# Reading an antibody interface on HigA, substitution by substitution

Our target is a bacterial HigA family protein, the antidote half of a toxin-antitoxin module. Its site combines an N-terminal loop with neighbouring helices, offering both hydrophobic and charged side chains.

The target sequence: MEMYDPPSPGEFINTVYLEPAGLSYIDCAQSLGLPPSTLEQILDGSQSITPELAEKLSHGLGSSPESWLRMQEVYDAWQRRISVAGNVVK

Our starting binder is an antibody Fv: VH: EVHLVESGGGLVQPGRSLRLSCAASGFTFSDYDMHWVRQAPGKGLEWVSDISRDGSSTGYADSVKGRFTVSRDNAKNSLYLQMNSLRGEDTAIYYCAKFDTFPDFDDDDDLNVWGQGTTVTVSS VL: DIQMTQSPILLSASVGDRVTITCRASQSIFRNANWYQQRTNGSPRLLIYAASQLESGVPSRFSGSGSGTDFTLTINSLQPDDEADYYCQQLLQLLPTTFGAGTRLEIK

Backbone model:
């Protein structure tokens, strides 16, 4: 398996915004206009970045909505490659 | 072939303005974010500015914020840097560059393209 | 802003030597690190992307390693044409990219 391993959007948010600032996800969700449960799901990877979420992340954290969506796409493509490589072909 | 060619450099006095251009060829320019990077004489590489592929988002180094403006014209495959209120510390070779900030390990395309640079000298 | 602290600033070595250049990021950049070579009067040339992936056309004696904050470029059998300046770059998605201050490699 290749050692490439792009971060999920949740891993990026935690490492780049939350950890350096000592910021709780609850406070961050409030500033983003998101339910805390939604941000928690983004952070743990169970919620993919939708166009609506990309707009909110862009407004509150910066970058463009397209950049947030591109990060999700790269992560998803890598996860699919890992899943396919693990399958046995009959 | 893939090329980036910078132009518009020259000798200018402090406080004046200069506009750099970068002509792209050999790839679909509108698919990629673009960057300006500069290198002062005998110094290292310094990121200056970027612009998203559709031009909707821009970024600037603190040292140039408020003085420099990046723009692009996708119909002309061109990137621009408007440099106002130039200072001695802006003296450098200016490169335009394409970086792949969203790498895909299946892609065989050039991930990274740099121009040859254009020299800006700010001196009395 | 993510700082890239590159060392050493100057490296002197002989043909055939193994040399190592390091960069440390001020916070985790995952594997989002590139390495460049720049010869005198040349533009930067990409050697390594995604911390460890060799760019097409780059000799296999170049290698990269690391993740998180600590990254290394290694040249295993130094050749005369390797005399150049070397730079690391962080390009963590969505943030402004930054470069290390550079390492000048001189061949004795």
């Amino acid at each position: 398996m290749e050692m490439y391993d792009p971060p999920s959007p949740g891993e990026f948010i935690n490492t780049v915004y939350l950890e350096p600032a000592g910021l709780s996800y609850i406070d961050c969700a409030q500033s983003l206009g998101l339910p805390p449960s939604t941000l928690e799901q983004i952070l743990d990877g169970s919620q993919s970045i939708t166009p609506e979420l990309a707009e909110k992340l862009s407004h509150g954290l910066g970058s463009s909505p397209e950049s947030w969506l591109r990060m999700q796409e790269v992560y998803d493509a890598w996860q699919r490659r890992i899943s396919v490589a693990g399958n046995v072909v009959k | 072939e893939v090329h980036l060619v910078e132009s518009g450099g020259g000798l200018v006095q402090p406080g004046r303005s200069l506009r750099l251009s970068c002509a792209a060829s050999g790839f679909t320019f509108s698919d990629y974010d673009m960057h300006w990077v500069r290198q002062a004489p005998g110094k290292g590489l310094e990121w200056v500015s970027d612009i998203s592929r559709d031009g909707s988002s821009t970024g600037y180094a603190d040292s140039v914020k408020g003085r420099f403006t990046v723009s692009r014209d996708n119909a002309k495959n061109s990137l621009y840097l408007q440099m106002n209120s130039l200072r001695g510390e802006d003296t450098a070779i200016y490169y335009c560059a394409k970086f792949d900030t969203f790498p895909d390990f299946d892609d065989d395309d050039d991930l990274n393209v740099w121009g040859q640079g254009t020299t800006v000298t700010v001196s009395s | 802003d993510i700082q890239m602290t590159q060392s050493p600033i100057l490296l002197s070595a002989s043909v055939g030597d193994r040399v190592t250049i390091t960069c440390r990021a001020s916070q985790s950049i995952f594997r989002n690190a590139n390495w460049y070579q720049q010869r005198t009067n040349g533009s930067p040339r990409l050697l390594i992307y995604a911390a460890s992936q060799l760019e097409s056309g780059v000799p296999s004696r170049f290698s990269g390693s690391g993740s998180g904050t600590d990254f290394t470029l290694t040249i295993n059998s130094l050749q005369p044409d390797d005399e150049a300046d070397y730079y690391c770059q962080q390009l963590l998605q969505l943030l402004p990219t930054t470069f290390g201050a550079g390492t000048r490699l001189e061949i004795k």

Numbering runs sequentially along each chain, without an antibody numbering scheme. Every structure and outcome here comes from a computer model, plausible but untested by experiment.

At the outset, light-chain CDR-L1 and CDR-L3 cover a largely hydrophobic patch around target P7, F12, V16, W68 and M71. Heavy-chain CDR-H3 lies against target Y4, R70, M71, V74, W78 and R81, and salt bridges reach target D5, E66, R70 and R81. Each round modifies the best design so far and is compared with it.

## Round 1: light-chain F30->Y and L95->W

We begin with light-chain F30->Y and L95->W. F30 rests on target P7, E11, F12 and T15, and L95 on target V16.

By the model, this variant is far less likely to bind, and we discard it. No reliable pose emerges. The added hydroxyl or the bulky indole may fit poorly, but we cannot tell which.

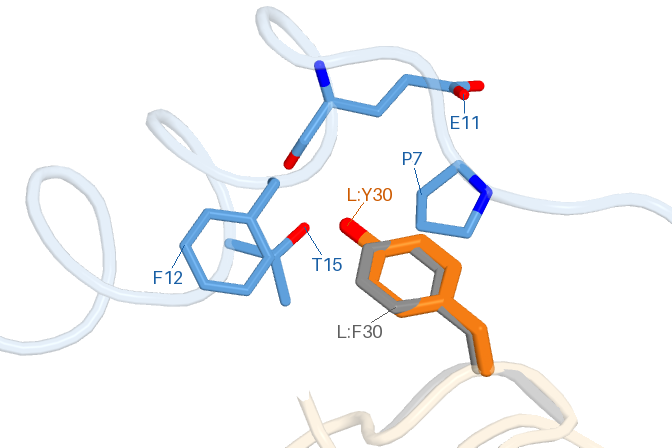
Light-chain F30->Y, laid onto the earlier pose beside target P7, E11, F12 and T15, with the old side chain gray, the new one orange and target residues blue. Each close-up shows one of several predicted models, with close polar atoms joined by dashes; the text counts only contacts that most of the models share.

## Round 2: heavy-chain F105->Y

Heavy-chain F105 leans on target W78 and R81, and F105->Y gives its ring a hydroxyl.

The predicted effect is neutral, so phenylalanine stays. The tyrosine keeps target R81 and trades W78 for M3, perhaps an even exchange.

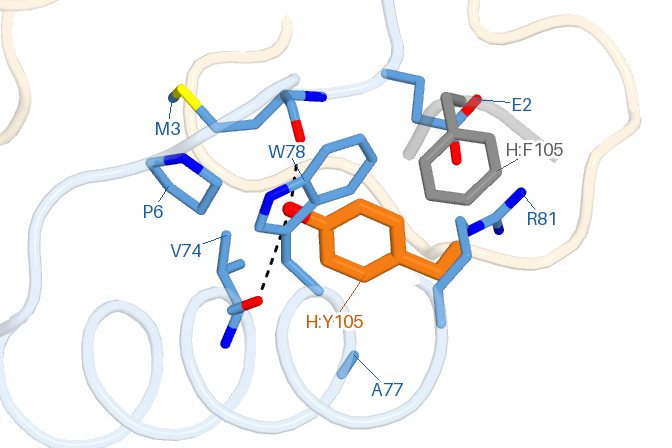
Heavy-chain F105->Y near target M3, W78 and R81, with the old binder laid onto the new pose.

## Round 3: heavy-chain D100->E and light-chain Q93->P

Next we pair heavy-chain D100->E with light-chain Q93->P. D100 has no stable contact with the target, while Q93 touches target M71.

The predicted effect is positive, and both substitutions carry forward. Yet E100 still has no stable partner, and P93 still touches target M71. Proline may stiffen CDR-L3 in a useful shape, but the contacts do not explain the gain or say which substitution earns it.

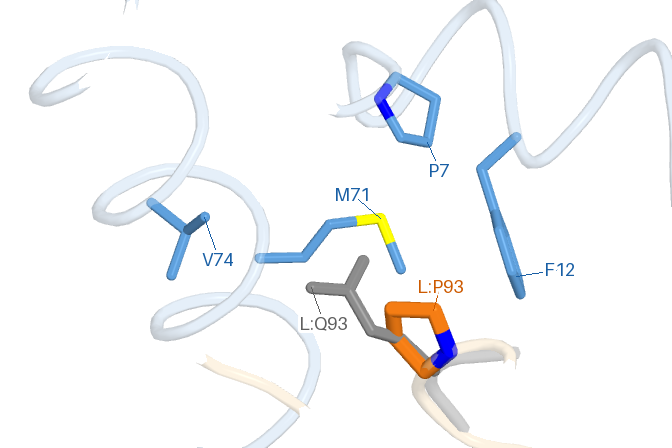
Light-chain Q93->P among target P7, F12, M71 and V74.

## Round 4: light-chain N32->F and L94->F

Light-chain N32->F and L94->F introduce aromatic rings. N32 only grazes target Y4, whereas L94 nestles among target F12, S63, S67, W68 and M71.

The model finds this design more likely to bind, and we keep both. F32 now lies on target M3 and P7, and F94 retains the leucine's partners. Light-chain L92 also gains target V16, and P93 gains target F12. Fuller coverage of hydrophobic surface is the likely reason, though the credit belongs to the pair.

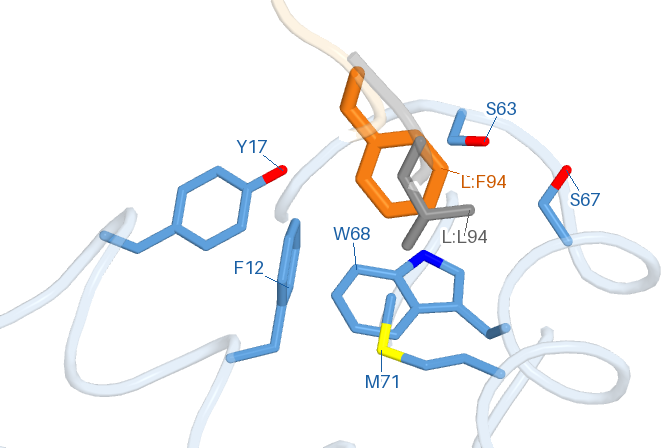
Light-chain L94->F surrounded by target F12, Y17, S63, S67, W68 and M71.

## Round 5: heavy-chain F105->M

In the best design so far, heavy-chain F105 no longer holds a stable contact with the target. We try F105->M.

The predicted effect is positive, and methionine stays. It lies against target E2, Y4, W78 and R81, and its backbone hydrogen-bonds to that of E2. Heavy-chain D104 gains a hydrogen bond to the target M1 backbone, although heavy-chain D106 comes near the like-charged target E2. A flexible side chain may help the loop settle against the target's N-terminus.

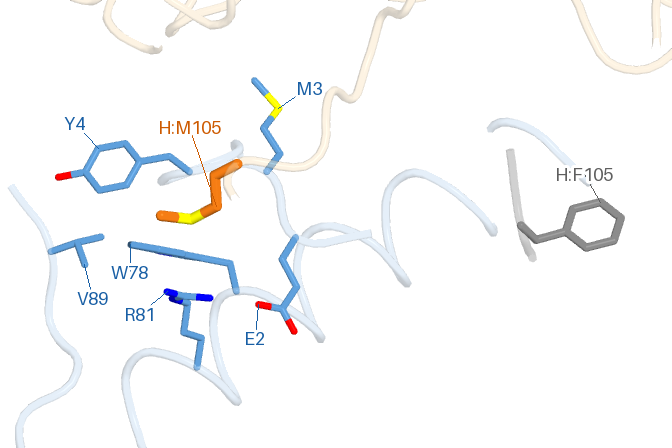
Heavy-chain F105->M near target E2, Y4, W78 and R81, with the old binder laid onto the new pose.

## Round 6: light-chain F30->L

Light-chain F30->L puts a smaller hydrophobic side chain where the ring meets target P7, E11, F12 and T15.

Binding becomes less likely, by the model, and we keep phenylalanine. Leucine reaches the same partners, but elsewhere heavy-chain F102 loses target R70 and light-chain L92 loses target F12. The flat ring probably fills this surface better and steadies the wider interface.

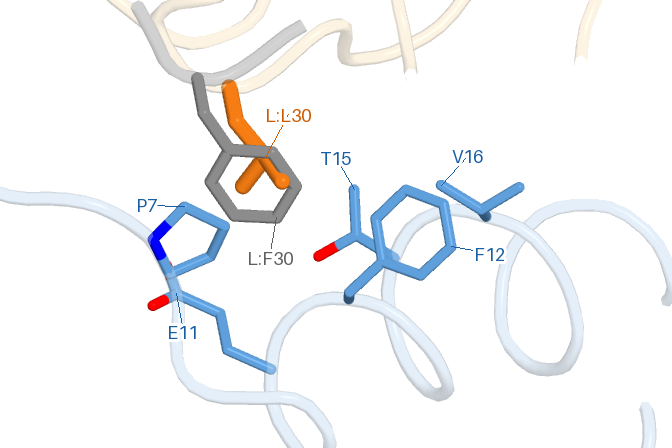
Light-chain F30->L beside target P7, E11, F12, T15 and V16.

## Round 7: heavy-chain D104->F and light-chain F30->L

Now heavy-chain D104->F accompanies light-chain F30->L. D104 hydrogen-bonds to the target M1 backbone, and F30 covers target P7, E11, F12 and T15.

The predicted effect is strongly negative, so neither is retained. L30 keeps the ring's partners, and F104 makes a backbone hydrogen bond with target M1 while touching R70 and V74. However, heavy-chain M105 loses target Y4, W78 and its hydrogen bond to E2. A rearranged CDR-H3 may compound the leucine's cost.

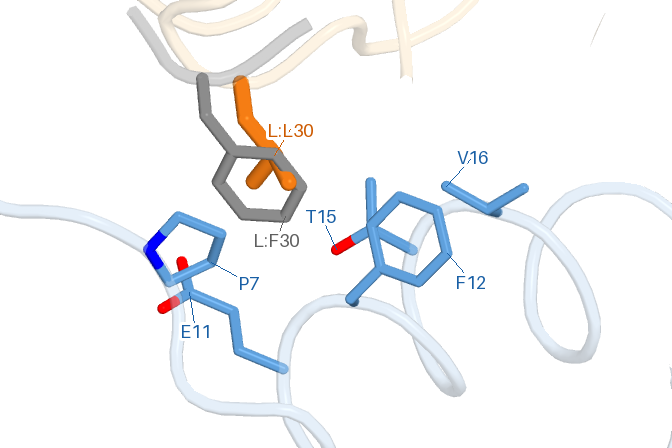
Light-chain F30->L with target P7, E11, F12, T15 and V16.

## Round 8: heavy-chain D104->F and L111->G

Here we combine heavy-chain D104->F and L111->G. D104 bonds to the target M1 backbone, and L111 has no lasting target contact.

This pair is less likely to bind, by the model, and we set it aside. F104 bonds to target M1 through its backbone and touches V74, while G111 just brushes M1. Heavy-chain M105 loses the same contacts as in round 7. Glycine could loosen the loop's base, but its effect is not isolated.

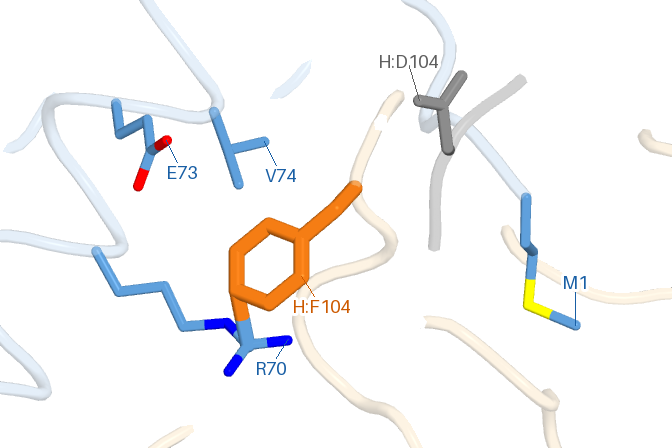
Heavy-chain D104->F near target M1, R70, E73 and V74, with the old binder laid onto the new pose.

## Round 9: heavy-chain M105->Y and light-chain F30->L

We pair heavy-chain M105->Y with light-chain F30->L. M105 engages target E2, Y4, W78 and R81, and F30 sits on target P7, E11, F12 and T15.

The model makes binding far less likely, and both are dropped. L30 keeps those neighbours, while Y105 meets target M1, E2, M3 and R81 and hydrogen-bonds to the E2 backbone. Salt bridges break between heavy-chain E100, which has by now found a partner, and target R70, and between heavy-chain D106 and target R81. These losses may add to the leucine's penalty.

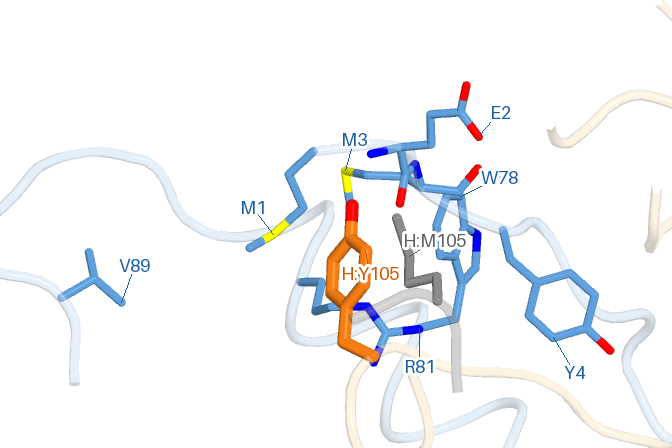
Heavy-chain M105->Y among target M1, E2, M3, Y4, W78 and R81.

## Round 10: heavy-chain M105->Y and light-chain L92->V

This time heavy-chain M105->Y comes with light-chain L92->V. M105 touches target E2, Y4, W78 and R81, and L92 spans target F12 and V16.

The predicted effect is neutral, and we adopt neither. Y105 has no stable contact, V92 keeps only target F12, and heavy-chain D106 leaves both target R81 and E2. Relief of repulsion from E2 might offset some losses, but the contacts do not really explain this tolerance.

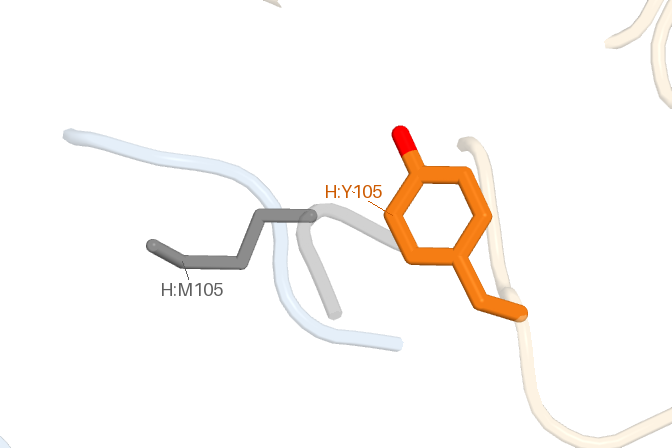
Heavy-chain M105->Y, with the old binder laid onto the new pose and no target residue near enough to draw.

## Round 11: light-chain R31->W and F94->Y

Consider light-chain R31->W and F94->Y. R31 lies against target Y4, and F94 sits among target F12, S63, S67, W68 and M71.

The predicted effect is sharply negative, and we reject the pair. The model finds no convincing pose. A hydroxyl may be unwelcome in the largely nonpolar pocket, or tryptophan may crowd the target's N-terminal loop.

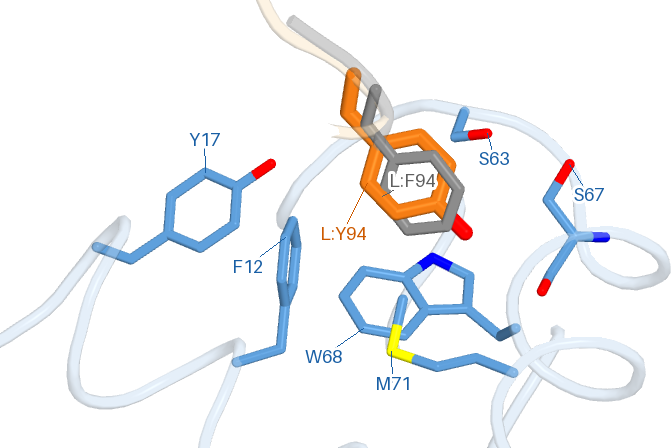
Light-chain F94->Y among target F12, Y17, S63, S67, W68 and M71.

## Round 12: heavy-chain D104->F and light-chain L92->V

We combine heavy-chain D104->F with light-chain L92->V. D104 bonds to the target M1 backbone, and L92 touches target F12 and V16.

Binding is about as likely as before, by the model, so the design stands. F104 only skims target M1, and V92 retains F12. Heavy-chain M105 loses target Y4, W78 and its bond to E2, but light-chain R31 and Q53 gain hydrogen bonds to the Y4 backbone. The target's N-terminus seems able to accept alternative contacts.

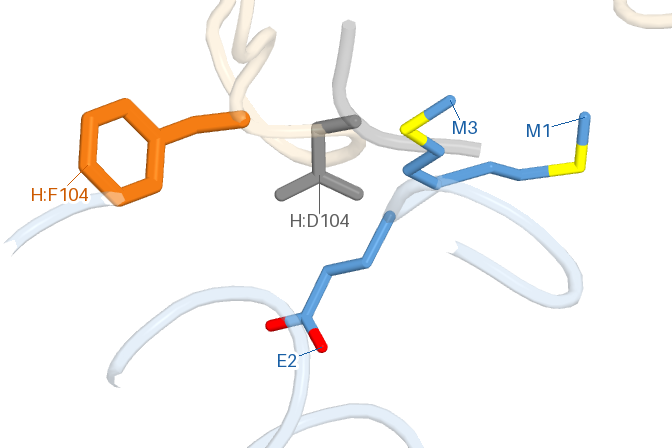
Heavy-chain D104->F beside target M1, E2 and M3.

## Round 13: light-chain R31->K and F32->M

In CDR-L1 we try light-chain R31->K and F32->M. R31 touches target Y4, and F32 covers target M3 and P7.

By the model, the result is much less likely to bind, and we discard it. K31 gains a salt bridge with target E2, a hydrogen bond to the M3 backbone and packing against M3 and D5. M32 keeps only target P7, and heavy-chain D104 and M105 lose their hydrogen bonds. The new polar contacts apparently cannot compensate, though either substitution could be responsible.

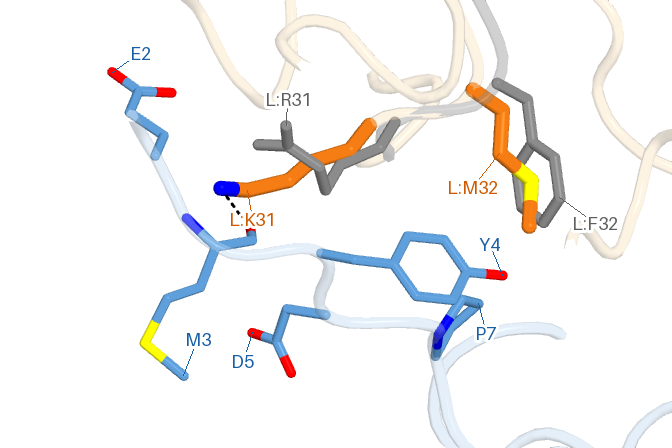
Light-chain R31->K and F32->M beside target E2, M3, Y4, D5 and P7.

## Round 14: heavy-chain T101->S and light-chain L92->V

Heavy-chain T101->S and light-chain L92->V each shorten a side chain. T101 grazes target M3, and L92 meets target F12 and V16.

The predicted effect is negligible, and neither carries forward. S101 has no stable contact, and V92 holds target F12 alone. Heavy-chain D104 and M105 again lose their hydrogen bonds, suggesting that these are dispensable.

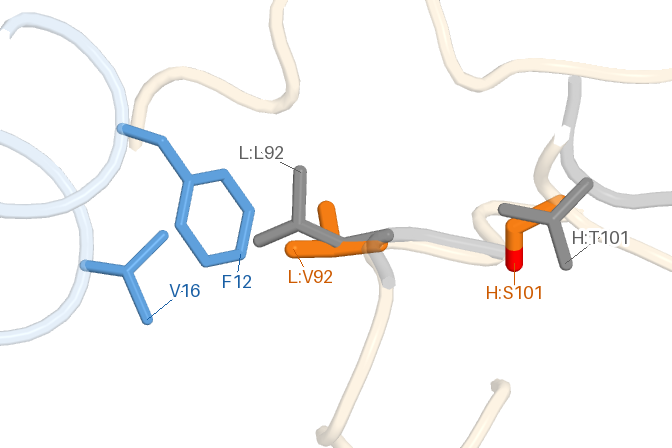
Light-chain L92->V, made together with heavy-chain T101->S, with target F12 and V16.

## Round 15: light-chain A50->V and P93->K

We turn to light-chain A50->V and P93->K. A50 brushes target M3, while P93 rests on target F12 and M71.

The predicted effect is negative, so we keep the existing residues. The pose shifts, leaving V50 just touching target M1 and K93 only skirting target S63 and S67. Heavy-chain E100 and F102 both lose target R70. A flexible, charged lysine plausibly suits this hydrophobic spot poorly, although valine may contribute.

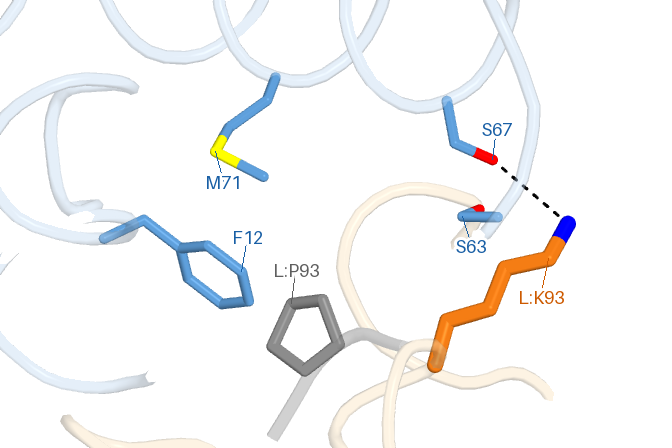
Light-chain P93->K near target F12, S63, S67 and M71.

## Round 16: light-chain F32->L

Light-chain F32->L replaces the ring that covers target M3 and P7.

The model finds this variant far less likely to bind, and phenylalanine stays. Leucine retains target M3 but loses P7, and heavy-chain F102 now contacts both. Since methionine in round 13 also covered only part of this surface, the ring's breadth probably matters.

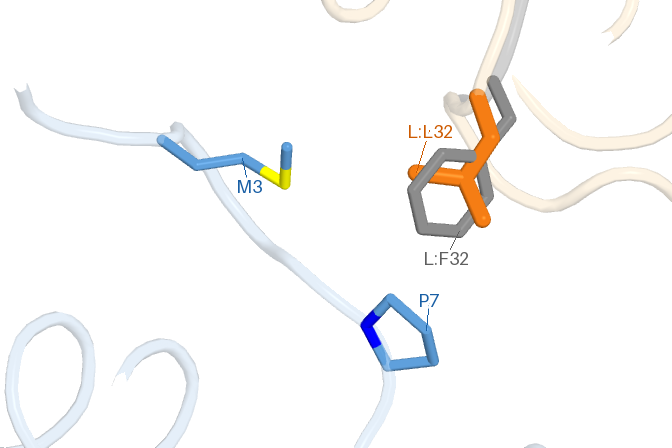
Light-chain F32->L beside target M3 and P7.

## What this target wants from a binder

The best design overall comes from round 5: VH: EVHLVESGGGLVQPGRSLRLSCAASGFTFSDYDMHWVRQAPGKGLEWVSDISRDGSSTGYADSVKGRFTVSRDNAKNSLYLQMNSLRGEDTAIYYCAKFETFPDMDDDDDLNVWGQGTTVTVSS VL: DIQMTQSPILLSASVGDRVTITCRASQSIFRFANWYQQRTNGSPRLLIYAASQLESGVPSRFSGSGSGTDFTLTINSLQPDDEADYYCQQLLPFLPTTFGAGTRLEIK

It carries heavy-chain D100->E and F105->M with light-chain N32->F, Q93->P and L94->F. By the model, it is far more likely to bind than the starting antibody, and its interface is confidently predicted.

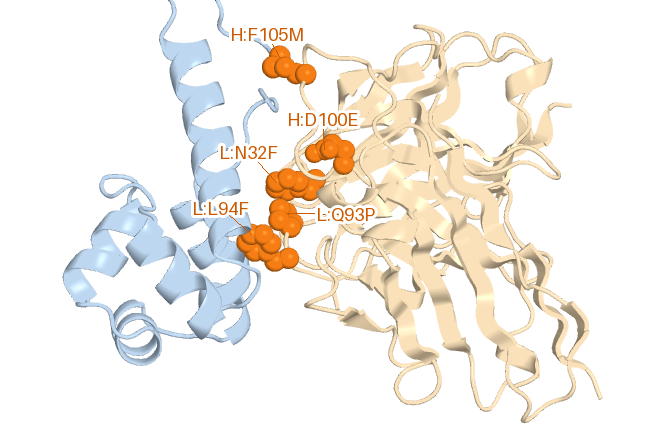
The whole final complex, with the target pale blue, the binder pale orange and side chains that differ from the start as orange spheres.

The predictions favor broad hydrophobic coverage by the light chain. The clearest preferences are for phenylalanine at light-chain 30, over target P7, E11, F12 and T15, and at light-chain 32, over target M3 and P7. Light-chain F94 fills the pocket by target W68, with P93 and L95 alongside, though none is tested alone. Light-chain 92 appears to accept leucine or valine.

On the heavy chain, the favored design lays F102 against target R70, M71 and V74, with acidic E100 and D106 meeting target R70 and R81. Methionine is preferred to phenylalanine at heavy-chain 105, yet the contacts there and at 104 can sometimes be lost without predicted cost.

The predictions argue against swapping the CDR-L1 rings for aliphatic side chains. More tentatively, because these come from paired substitutions, they discourage tyrosine at light-chain 30 or 94, tryptophan at 31 or 95, and lysine at 93. Above all, they favor keeping the hydrophobic patch around target P7 and F12 well covered.